Scientist: The starting design is a nanobody against a DUF2147 domain-containing protein from Cytophagales, with both chains numbered sequentially.

Target: MKYLLLSALLLLLAVRPATAQTPPLGVWADDSGDSHIELYRCGEQLCGRLVWLRNPADANGKPRLDVKHPSPERHTQPLLSLTVLQNLRYNAETDRWEDGEIYDPENGRTYSCYVAAAGKDRLEVKGYIGFSLIGKAHYWQRVK

Starting nanobody: EVQLVESGGGLVQAGGSLRLSCVASGITLENNVVAWYRQPPGNERDWVATIFRDYTIYADSVKGRFTVSRDNAKNTLYLQMNSLEPEDTATYYCWDNYPPIWGQGTLVTVSS

How does it sit?

Colleague: The structures are computed, not measured, and so is every verdict on whether a change helps, harms or preserves binding. In CDR2, F52, Y55 and I57 cover a patch that includes the target's V51, P56, P63 and L80, while R53 pairs with target E38. V33 in CDR1, with W95 and N97 in CDR3, meets the target loop around P78. Framework W47 rests on target K62 and P63.

Scientist: Take this as the template, our best design so far. Its R53 forms that salt bridge near the target's like-charged R49, and its I57 lies against target P56 and P63. Are R53K and I57T together likely to hurt the interaction?

Colleague: Yes, they likely hurt it badly, and no reliable pose emerges. Lysine keeps the charge but has different geometry, and threonine offers the prolines less nonpolar surface. Either could be responsible.

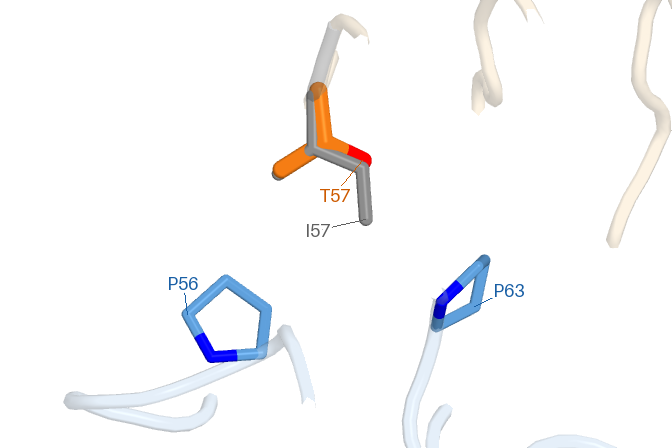
I57T overlaid on the template's pose near target P56 and P63, with the old side chain gray, the new one orange and target residues blue. In every panel, a dashed line is a polar contact in that particular model; only those that persist from model to model count as bonds in the text.

Scientist: Binder V33 touches target P78 and L80, while N97 hydrogen-bonds to target Q77 and S81 and leans on P78. Should I expect V33G with N97D to boost binding?

Colleague: No, expect a steep decline, with no dependable placement. Glycine removes a packing side chain and aspartate loses the amide's hydrogen-bond donor, but their effects can't be separated.

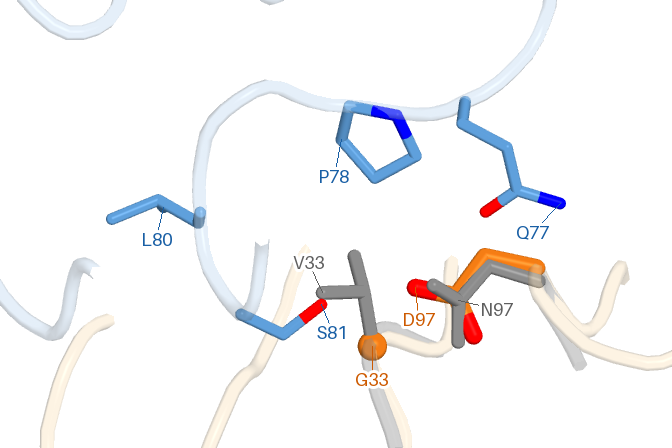
N97D and V33G overlaid on the template's pose, with target Q77, P78, L80 and S81.

Scientist: Binder Y55 lies against target W52, P56 and L80 and hydrogen-bonds to the backbone of target L53. How would binding shift with Y55I, plus R53E at the salt bridge?

Colleague: It would likely weaken greatly, and the pose becomes uncertain. Glutamate may repel target E38, and isoleucine may not cover what the ring did.

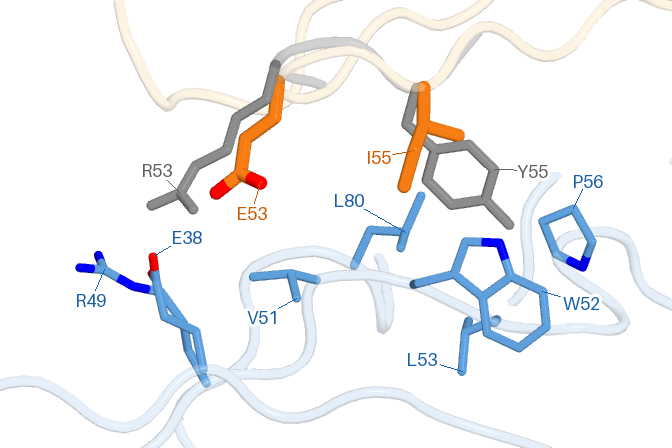
Y55I and R53E overlaid on the template's pose, with target residues including E38, R49, W52, P56 and L80.

Scientist: Does Y55K alone, replacing that same ring, leave predicted binding intact?

Colleague: No, it is predicted to impair binding severely, leaving no trustworthy pose. A flexible, charged chain is probably a poor substitute for a flat ring between proline and leucine.

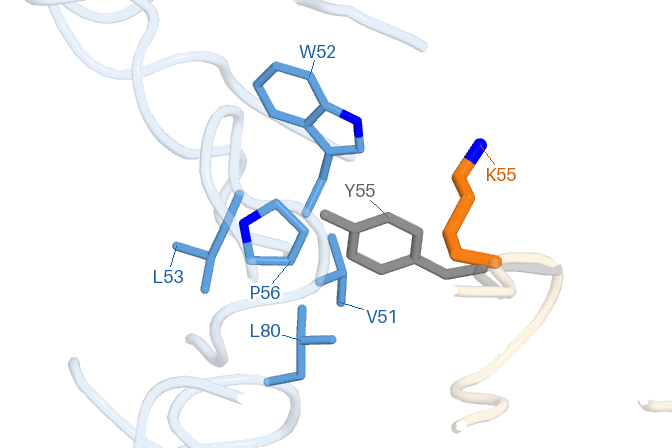
Y55K overlaid on the template's pose, with target V51, W52, L53, P56 and L80.

Scientist: Binder F52 nestles against target V51, L80 and S81. Would F52M be expected to disrupt binding?

Colleague: Yes, heavily, and the model can't settle on a pose. Methionine is also hydrophobic, so the ring's shape and rigidity probably matter.

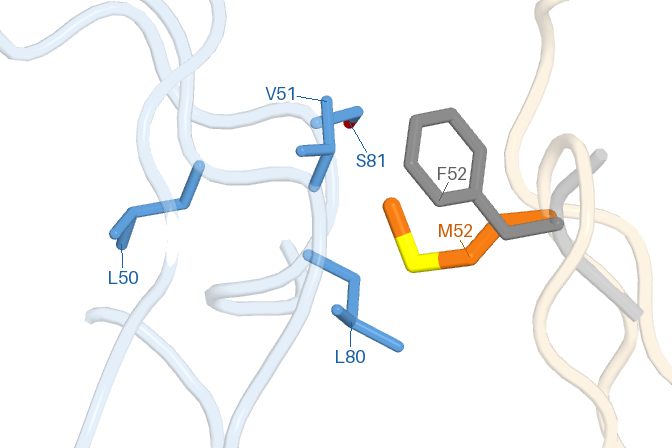
F52M overlaid on the template's pose, with target L50, V51, L80 and S81.

Scientist: Would F52L with Y55D, replacing both rings that flank target L80, likely compromise the binder's hold?

Colleague: Yes, likely by a wide margin, with no convincing complex. Leucine is smaller than phenylalanine, and aspartate brings charge to a nonpolar patch; both could contribute.

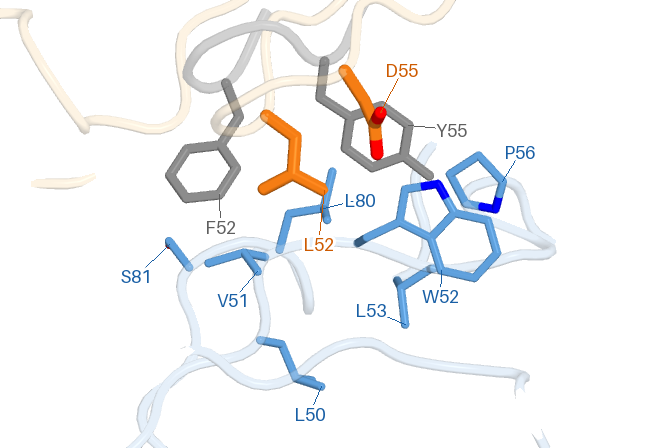
F52L and Y55D overlaid on the template's pose, with target residues including V51, W52, P56 and L80.

Scientist: Binder T50 only grazes target P63. Is T50G likely to hurt when combined with F52M at the ring beside target V51?

Colleague: Yes, the pair is predicted to do far worse, without a reliable pose. F52M does that alone, so we learn only that glycine doesn't rescue it.

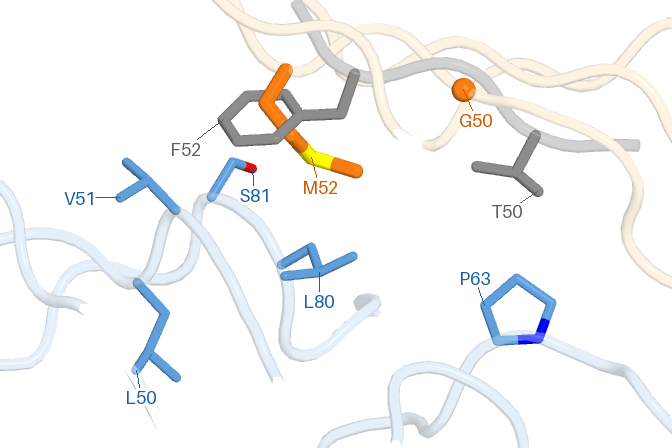
F52M and T50G, with target L50, V51, P63, L80 and S81.

Scientist: Binder R53 pairs with target E38 but also sits near target R49. Should I expect R53E alone to boost binding?

Colleague: No, expect a sharp decline and an unresolved pose. Any attraction to R49 apparently can't make up for losing the salt bridge and facing E38 with a like charge.

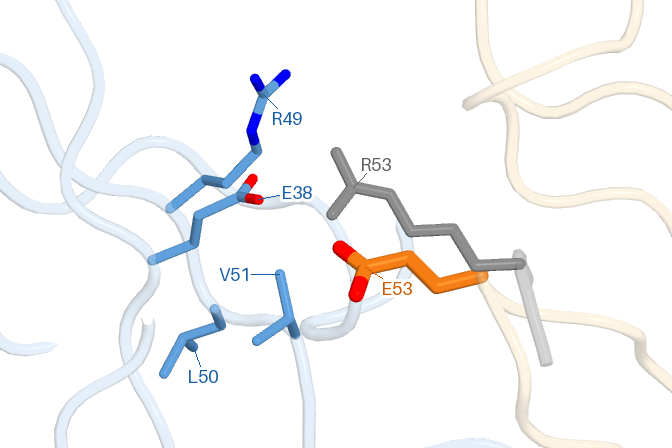
R53E overlaid on the template's pose, with target E38, R49, L50 and V51.

Scientist: How would binding shift if R53L put an uncharged residue by those two target charges?

Colleague: It would likely weaken drastically, again with no credible placement. Leucine repels neither charge, which suggests that the salt bridge itself is needed.

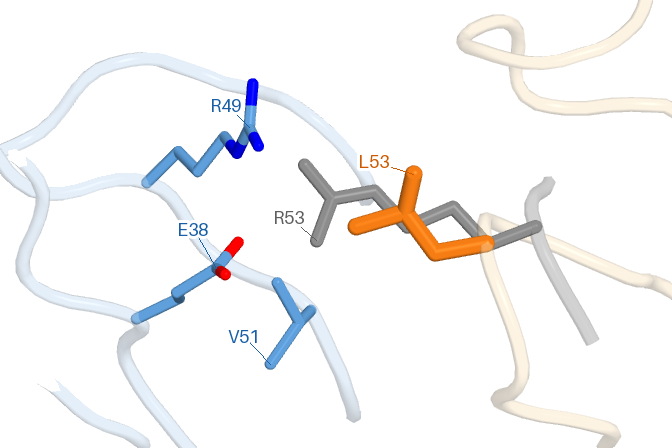
R53L, with target E38, R49 and V51.

Scientist: Binder V33 rests on target P78 and L80, and V34 makes no consistent target contact. Does V33T with V34A leave predicted binding intact?

Colleague: Yes, and it is predicted to improve it, so this design becomes the template. T33 still meets P78 and now hydrogen-bonds to the L80 backbone and to S81. Binder N31 and T50 also settle against target R49 and P63, respectively. Threonine keeps valine's branched shape while adding a hydroxyl, which plausibly suits this loop. A34 stays off the target, but an indirect contribution can't be excluded.

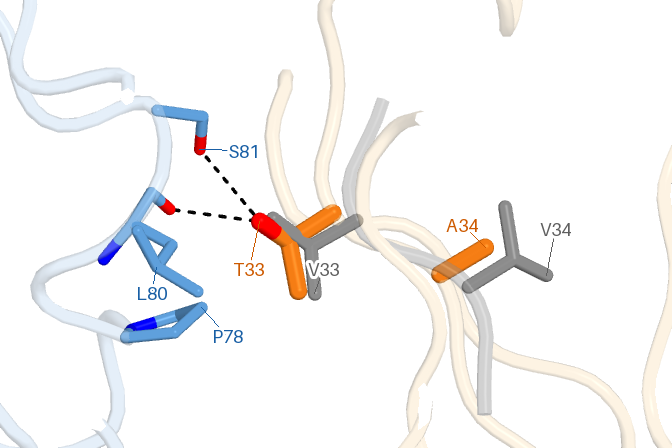
V33T and V34A, with target P78, L80 and S81.

Scientist: Binder I57 sits against target P56 and P63. Would I57M be expected to disrupt binding?

Colleague: No, the prediction is enhanced binding, and M57 joins the template. It touches target A57, K62 and P63. The longer, unbranched side chain probably reaches further along this loop while staying nonpolar.

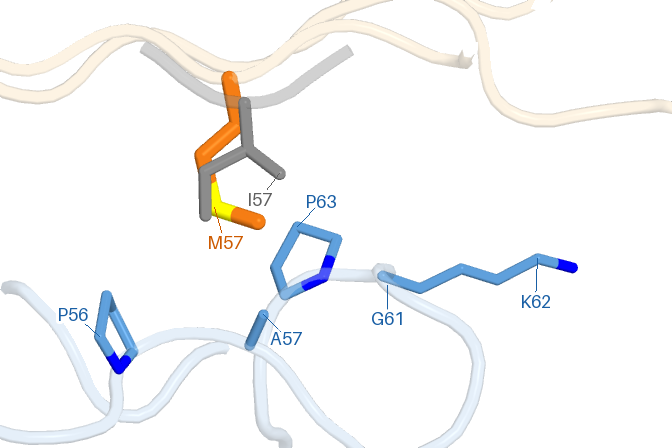
I57M, with target P56, A57, G61, K62 and P63.

Scientist: Would R53L with N97L, at the residues bonded to target E38 and to target Q77 and S81, likely compromise the hold?

Colleague: Yes, likely to a large degree, and no dependable pose remains. Leucine side chains can form neither salt bridges nor hydrogen bonds. R53L is already damaging in the starting design, so the cost of N97L is unclear.

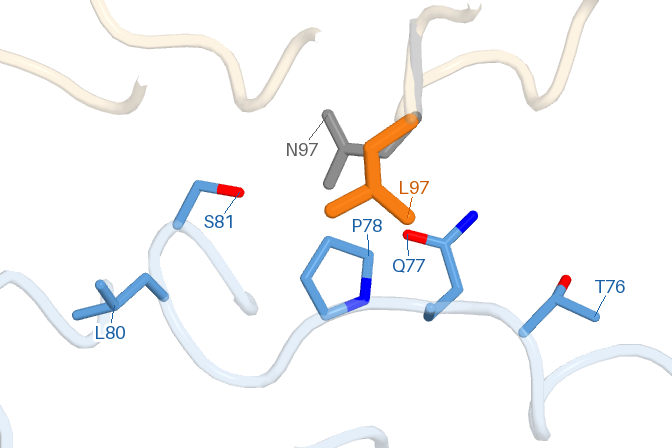
N97L overlaid on the template's pose, with target T76, Q77, P78, L80 and S81.

Scientist: In the current template, N32 just brushes target S81, and Y55 lies against target P56 and L80. Are N32S and Y55F likely to hurt the interaction?

Colleague: No, they should help, and both are carried forward. S32 remains marginal at S81, and F55 keeps the same partners. Tyrosine's hydrogen bond to target L53 is already absent from that template, so its hydroxyl may be dispensable. The contacts don't explain the gain or show which mutation provides it.

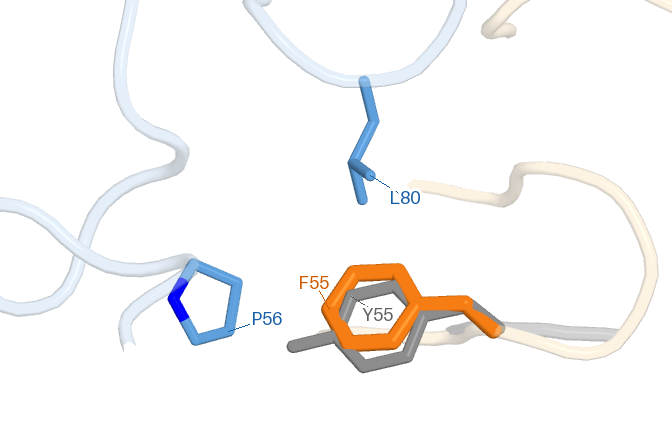
Y55F, with target P56 and L80.

Scientist: Binder T33 touches target P78 and hydrogen-bonds to L80 and S81, while P100 in CDR3 skims target Q77. Should I expect T33L with P100Q to boost binding?

Colleague: No, expect a decline. L33 contacts P78 and L80 without the hydrogen bonds, and Q100 only brushes target T76, Q77 and P78. Binder N31 and T50 lose their packing, and N97 loses its backbone bond to Q77. The missing hydroxyl is a plausible cause, though replacing proline could also alter CDR3.

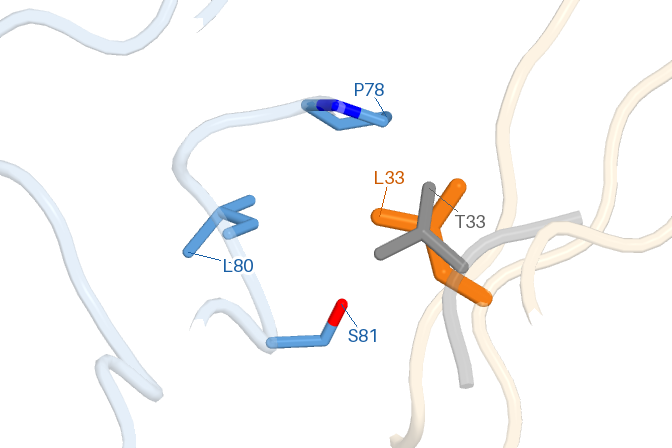
T33L, with target P78, L80 and S81.

Scientist: How would binding shift with T33L at that hydrogen-bonding position, plus F52W at the ring against target V51, L80 and S81?

Colleague: It would likely weaken greatly. Binder W52 keeps those partners, but L33 touches only P78. The N31 and T50 contacts go, as does a hydrogen bond from N97 to target Q77, despite a new salt bridge between binder D46 and target K62. The two bulkier residues may nudge the binder out of position, though neither is isolated.

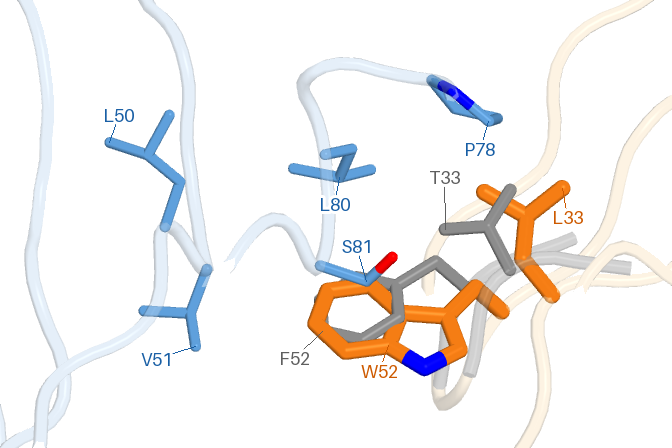
F52W and T33L, with target L50, V51, P78, L80 and S81.

Scientist: Which design is best overall?

Colleague: The one carrying N32S, V33T, V34A, Y55F and I57M. It is predicted to bind far better than the start, with a confidently modelled interface.

Final nanobody: EVQLVESGGGLVQAGGSLRLSCVASGITLENSTAAWYRQPPGNERDWVATIFRDFTMYADSVKGRFTVSRDNAKNTLYLQMNSLEPEDTATYYCWDNYPPIWGQGTLVTVSS

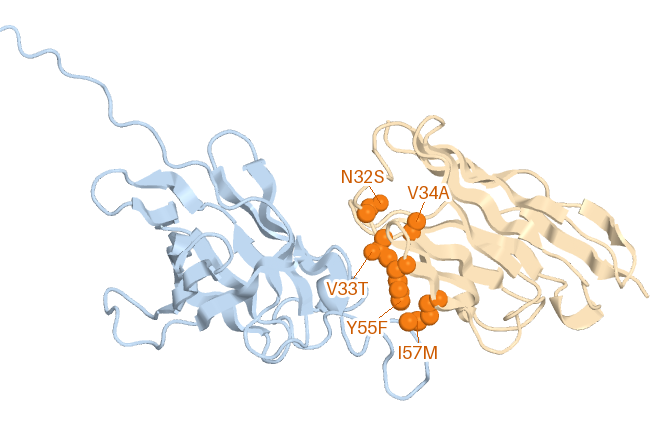
The final complex, with the target pale blue, the binder pale orange and side chains that differ from the start as orange spheres.

Scientist: So what does this target want from a binder?

Colleague: The predictions favor aromatic rings flanking target L80, with phenylalanine at binder positions 52 and 55, and arginine at 53 to pair with target E38. At 57 they favor methionine, which in the final design spans target P56, A57, K62 and P63, with binder W47 and T50 also against P63. The target's Q77 to S81 loop appears to suit compact hydrogen-bonding residues, T33 and N97, with W95 covering target P78.

They argue against methionine at 52, lysine at 55, and glutamate or leucine at 53. Glycine or leucine at 33, leucine or tryptophan at 52, isoleucine or aspartate at 55, lysine at 53, threonine at 57, and aspartate or leucine at 97 also look risky, though each appears only alongside another mutation.